# Nanobody mutations at the eIF-1 interface

The target is eukaryotic translation initiation factor eIF-1.

Target sequence: MSIENLKSFDPFADTGDDETATSNYIHIRIQQRNGRKTLTTVQGVPEEYDLKRILKVLKKDFACNGNIVKDPEMGEIIQLQGDQRAKVCEFMISQLGLQKKNIKIHGF

Starting nanobody, numbered sequentially along the chain: QVQLQESGGGLVQPGGSLRLSCAASGFTFSSHWMNWVRQAPEKGLEWVSAILSYWGSTYYKDSVKGRFTVSRDNAKNTLYLQMNSLKPEDAAQYYCAKDGFFLKKGVGYRGQGTQVTVSS

None of these nanobodies has been made or assayed; all structures and binding effects are predictions.

## 1. What does S57E+L103V do to the starting nanobody?

The pair is predicted to impair binding. Originally, Ser57 in CDR2 hydrogen-bonds to target Asp61, while Leu103 in CDR3 rests against target Glu48 and Tyr49. The mutant cannot be placed reliably on the target. Glutamate may repel Asp61, though either mutation could be responsible. The start remains the running best.

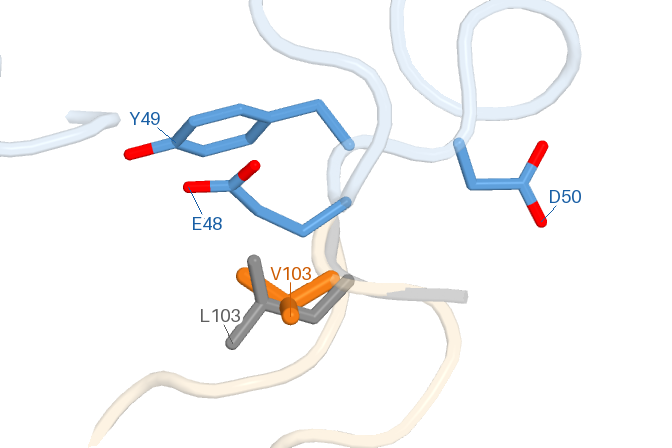
L103V beside target Glu48, Tyr49 and Asp50, with the old side chain gray, the new one orange and target residues blue. In every panel, a dashed line is a polar contact in that particular model; the text follows the consensus of the predictions, so the two can differ.

## 2. How does Y54L+F102Y fare?

Predicted affinity decreases. Tyr54 in CDR2 lies against target Glu90 and Gln95. Phe102 in CDR3 meets target Arg53 and a hydrophobic patch of Ile54, Val57, Phe91 and Leu96. The new contacts are uncertain, but tyrosine's hydroxyl may be costly to bury there.

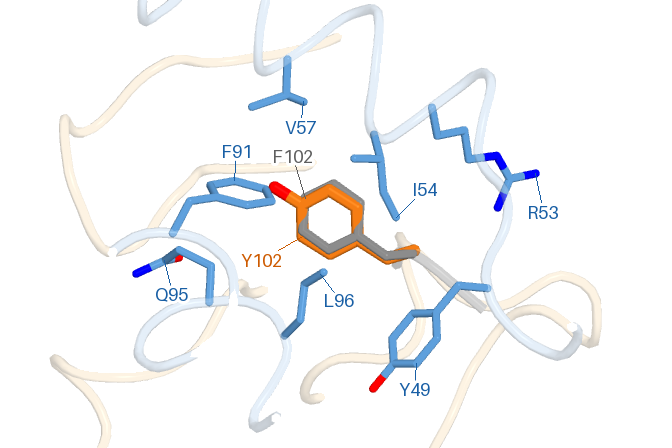
F102Y among target Ile54, Val57, Phe91 and Leu96.

## 3. What follows from L103A+K104H?

This mutant is computed to be unfavorable, and its binding geometry is unresolved. In the running best, Lys104 hydrogen-bonds to the target backbone at Glu47 and Glu48. Histidine is shorter and mostly neutral, so it may suit this acidic loop less well, while alanine removes most of the neighboring leucine's contact surface.

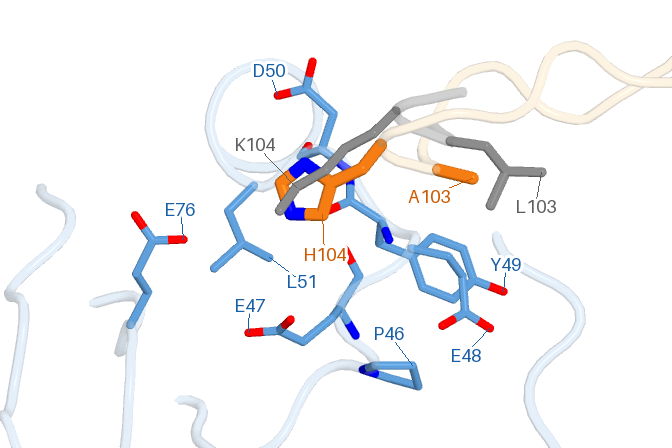
L103A+K104H overlaid on the running best's pose, near target Glu47, Glu48, Tyr49 and Asp50.

## 4. Does Y54W+F102R help or hurt?

It is expected to hurt, and no dependable complex emerges. Arginine would bring a charge into the hydrophobic patch, close to the target's own positive Arg53. The bulkier tryptophan near target Glu90 and Gln95 may also contribute.

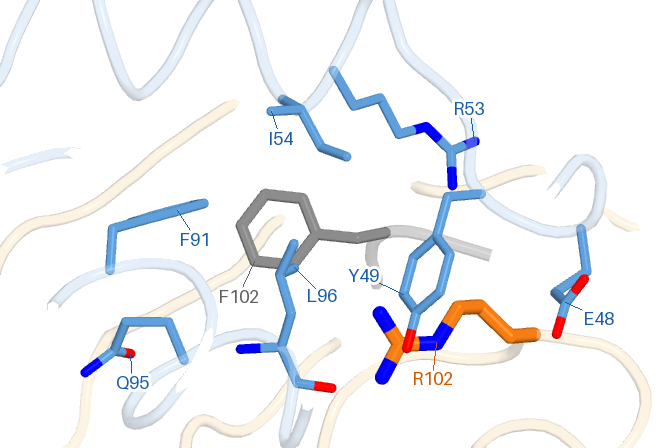
F102R superimposed on the running best's pose, with target Arg53, Ile54, Phe91 and Leu96.

## 5. What about Y54F+F102E?

Predicted affinity falls, with no clear docking arrangement. Nanobody position 54 loses only a hydroxyl, whereas position 102 trades a nonpolar ring for a carboxylate. Burying that charge against target Ile54 and Leu96 seems the likelier problem, though the mutations are not separated.

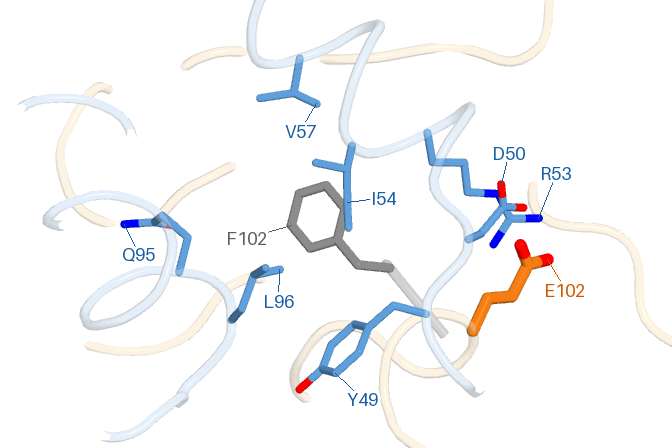
F102E laid onto the running best's pose, near target Ile54, Val57 and Leu96.

## 6. How does L52F+F102Y compare?

The combination is computed to be unfavorable. Leu52 in CDR2 only grazes target Val57, Asp61 and Gln95, and the model cannot establish whether phenylalanine reaches further. F102Y is shared with mutant 2, which casts suspicion on its hydroxyl.

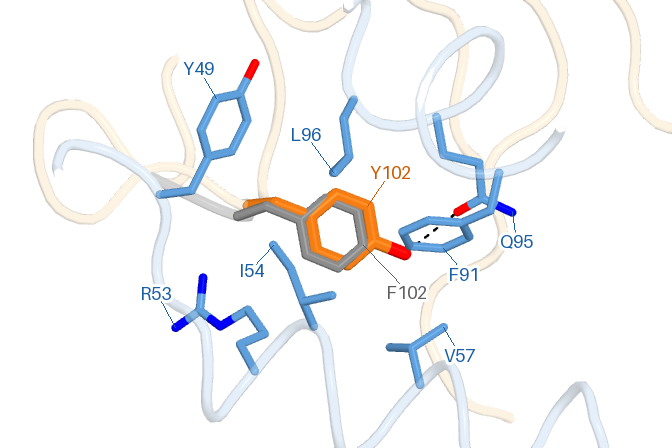
F102Y with target Arg53, Ile54, Val57 and Phe91.

## 7. What is the effect of Y59K+F101W?

These mutations are predicted to impair binding, leaving the interface ill-defined. Tyr59 in CDR2 lies along target Val57 and Lys60 and hydrogen-bonds to Asp61. Lysine could pair with that aspartate but lacks the flat ring. Tryptophan may also disturb the fit of CDR3's Phe101 against target Arg53.

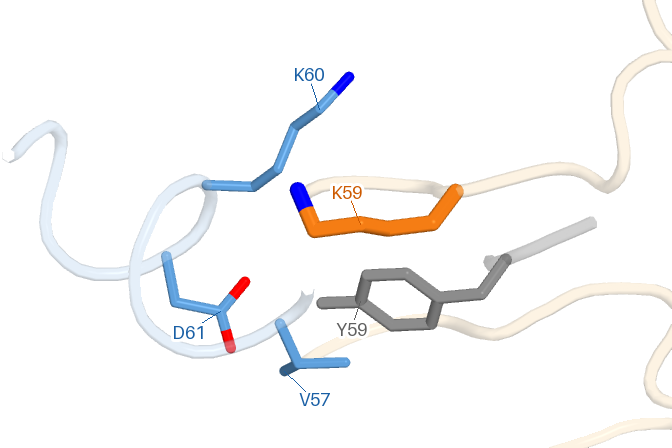
Y59K beside target Val57, Lys60 and Asp61.

## 8. What happens with L52T+F101Q?

Predicted affinity decreases, and the mutant's placement is uncertain. Nanobody Phe101 meets target Arg53 through both packing and a backbone hydrogen bond. Glutamine could keep the bond but gives up the aromatic face, which may matter more than shortening the lightly engaged Leu52.

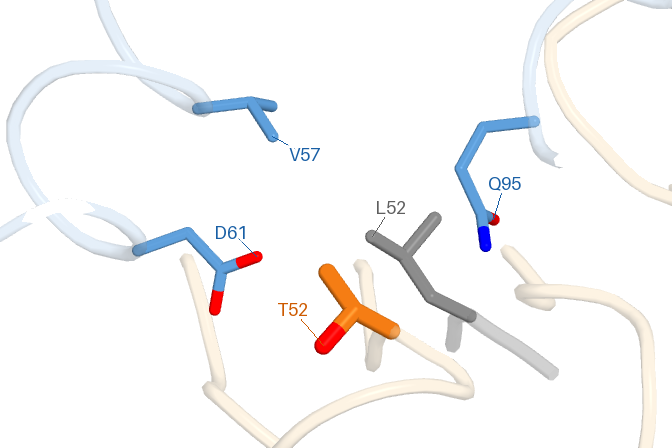
L52T near target Val57, Asp61 and Gln95.

## 9. Where does F102D+L103V lead?

The pair is expected to hurt. Without a trustworthy complex, the old contacts offer the only clues: aspartate would put a short, charged group at the hydrophobic patch, and valine has less reach than leucine toward target Glu48 and Tyr49.

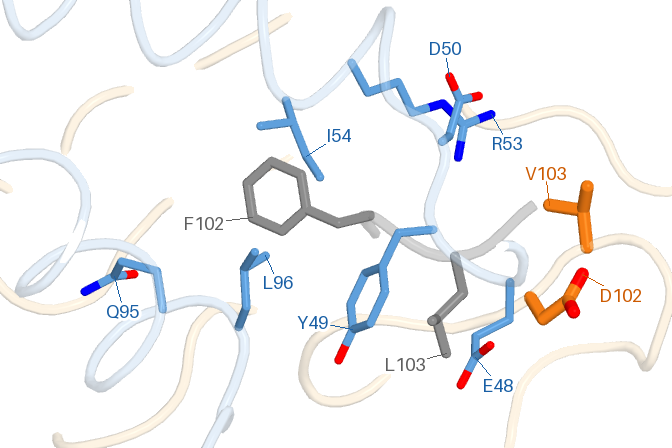
F102D+L103V overlaid on the running best's pose, with target Glu48, Tyr49, Ile54 and Leu96.

## 10. How does S53E+F101I perform?

It is computed to be unfavorable, with no settled orientation. Ser53 in CDR2 just brushes target Gln95, where glutamate may be hard to accommodate. Isoleucine keeps nanobody position 101 hydrophobic but, as in mutant 8, removes the ring beside target Arg53.

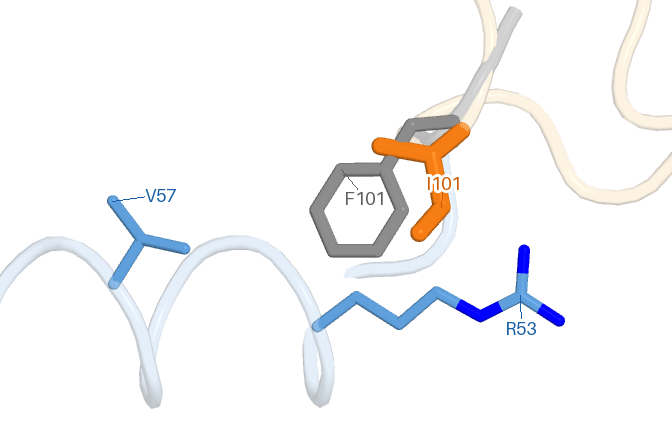
F101I beside target Arg53 and Val57.

## 11. What comes of S53A+V107Y?

Predicted affinity is essentially unchanged. Nanobody Ala53 skims target Gln95 as serine does, and neither valine nor tyrosine at CDR3 position 107 makes a lasting target contact. The start is still the running best.

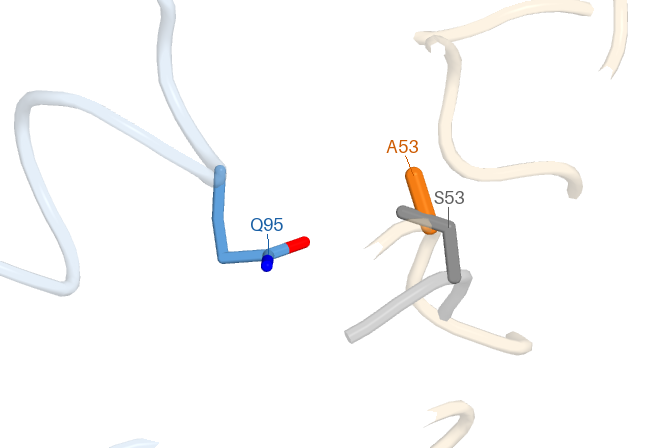
S53A next to target Gln95.

## 12. Does L103Y+K104Y help or hurt?

It is expected to hurt, and the new contacts cannot be assigned. Bulky rings replace the leucine and lysine that follow the target loop from Glu47 to Asp50. Crowding and the loss of a complementary positive charge are both plausible causes.

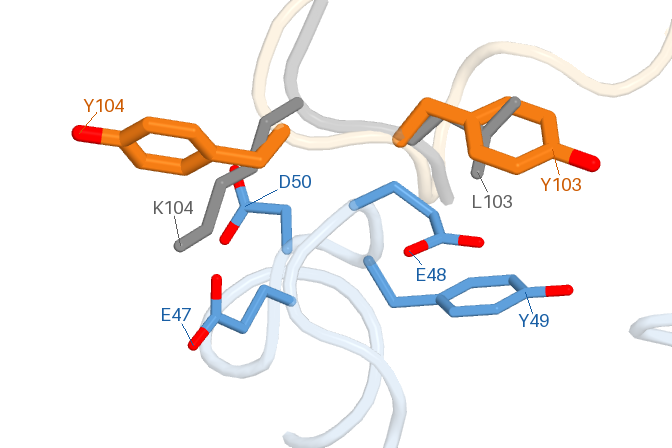
L103Y+K104Y along target Glu47, Glu48, Tyr49 and Asp50.

## 13. How does F102L+V107Y fare?

Predicted affinity increases, making this mutant the running best. Nanobody Leu102 retains the backbone hydrogen bond to target Asp50 and contact with Arg53, Ile54 and Leu96, but no longer sits against Val57 or Phe91. Nanobody Tyr107 gains a hydrogen bond to target Arg53.

Leucine probably preserves enough nonpolar contact while tyrosine adds a polar link. However, V107Y makes no such bond in mutant 11, so its role appears to depend on context, and neither mutation earns sole credit.

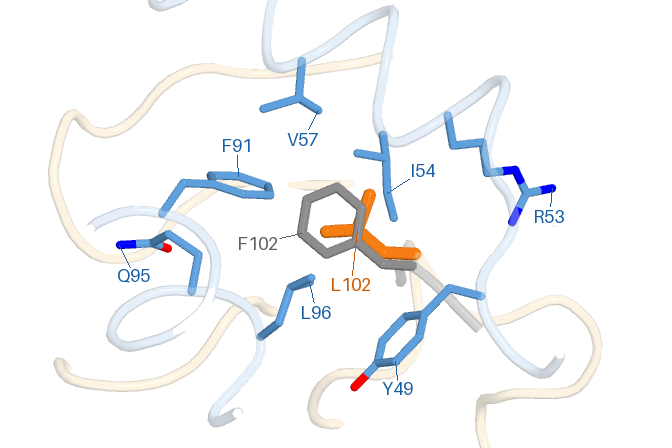
F102L among target Arg53, Ile54, Val57, Phe91 and Leu96.

## 14. What does K104Y do alone?

Predicted affinity drops sharply from the new running best, and no reliable binding mode remains. Nanobody Lys104 runs alongside target Glu47, Glu48, Tyr49 and Asp50, hydrogen-bonding to the loop's backbone. This isolated mutation suggests that a neutral ring is a poor substitute for a flexible, positive side chain here.

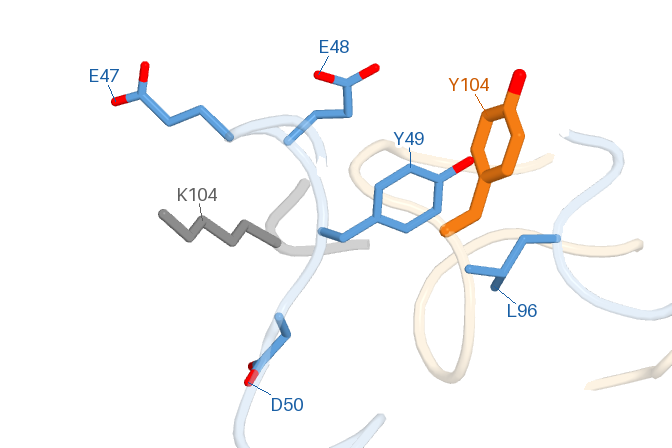
K104Y superimposed on the running best's pose, near target Glu47, Glu48, Tyr49 and Asp50.

## 15. What is the effect of L102Y?

It is predicted to impair binding. Leucine's contacts with target Ile54 and Leu96 give way to an uncertain interface. Since phenylalanine also fits this site, the hydroxyl is a likelier obstacle than the ring, consistent with mutants 2 and 6.

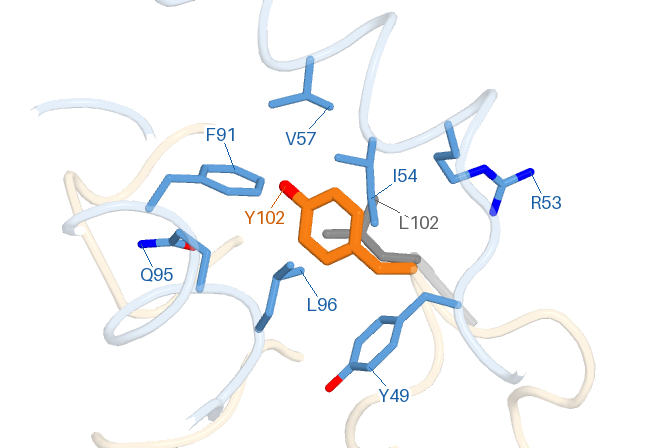
L102Y with target Ile54, Val57, Phe91 and Leu96.

## 16. How does K104N compare?

It is computed to be unfavorable, and its contacts are unresolved. Asparagine can form hydrogen bonds but lacks lysine's charge and reach toward target Glu47. Bulk alone therefore seems insufficient to explain the results at nanobody position 104.

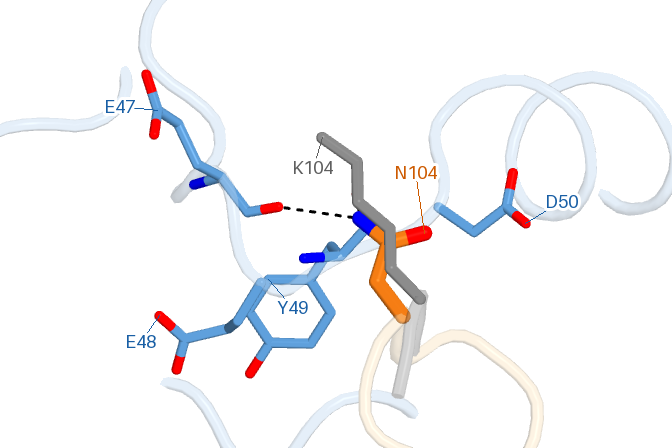
K104N beside target Glu47, Glu48, Tyr49 and Asp50.

## 17. What happens with W33T?

It is predicted to improve binding greatly and joins F102L+V107Y in the running best. Trp33 in CDR1 leans on target Val57 and Gln95 and hydrogen-bonds to the latter. Threonine gives up that packing but still bonds to Gln95.

Meanwhile, nanobody Leu52 settles against target Val57 and Gln95, and the backbone of nanobody Ser53 gains a hydrogen bond to that glutamine. The large indole may have been holding CDR2 away from the target's helices.

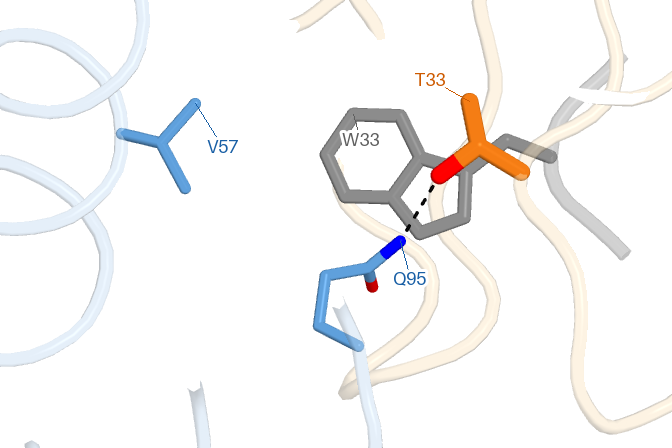
W33T near target Val57 and Gln95.

## 18. What follows from S53A+L102F?

The pair is expected to help and is carried forward. Nanobody Ala53 loses serine's side-chain hydrogen bond to target Gln95 but keeps the backbone one. Restored Phe102 reaches target Val57 and Phe91 again, retaining Ile54, Leu96 and the Asp50 backbone bond while leaving Arg53.

Elsewhere, nanobody Trp47 gains contact with target Arg53, Trp55 with target Phe91, and Tyr59 a hydrogen bond to target Asp61. Nanobody Leu52 loses its packing against target Val57, and Tyr54 loses its contact with target Glu90 and backbone bond to Gln95. Fuller hydrophobic coverage may outweigh these losses, although the mutations' separate contributions are unknown.

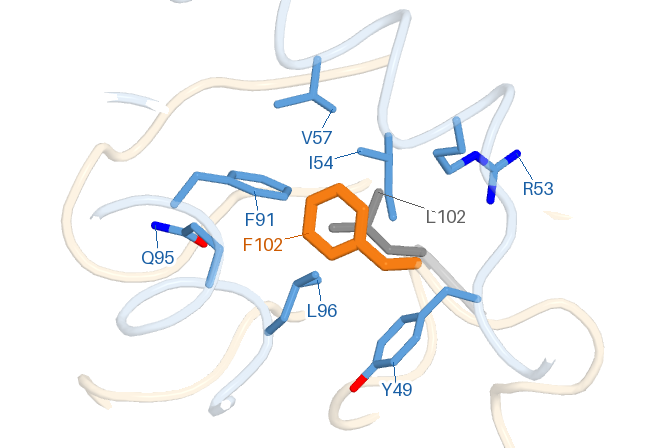
L102F among target Ile54, Val57, Phe91 and Leu96.

## The overall best and what the predictions favor

The best design is mutant 18, which differs from the start by W33T+S53A+V107Y and is predicted to bind far better, with a confidently modelled interface.

Its sequence: QVQLQESGGGLVQPGGSLRLSCAASGFTFSSHTMNWVRQAPEKGLEWVSAILAYWGSTYYKDSVKGRFTVSRDNAKNTLYLQMNSLKPEDAAQYYCAKDGFFLKKGYGYRGQGTQVTVSS

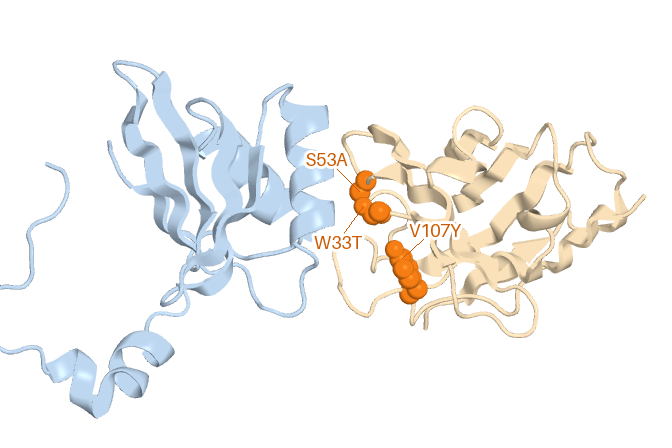
The whole complex, with the target pale blue, the nanobody pale orange and the W33T+S53A+V107Y side chains as orange spheres.

In CDR3, the predictions favor phenylalanine or leucine at 102 for the target's hydrophobic patch, and long, positive lysine at 104 for its acidic loop. Evidence from paired mutations, which is less direct, supports aromatic Phe101 and hydrogen-bonding Tyr107 beside target Arg53, and Leu103 against target Tyr49.

In CDR1, they favor small, polar threonine at 33, apparently letting CDR2 approach target Gln95. The best model keeps nanobody position 53 small, aromatic Trp55 against target Phe62 and Phe91, and the hydroxyl-bearing Ser57 and Tyr59 bonded to target Asp61.

The predictions disfavor tryptophan at 33, tyrosine at 102, and tyrosine or asparagine at 104. Charged residues at 102, tried only alongside other mutations, also look best avoided.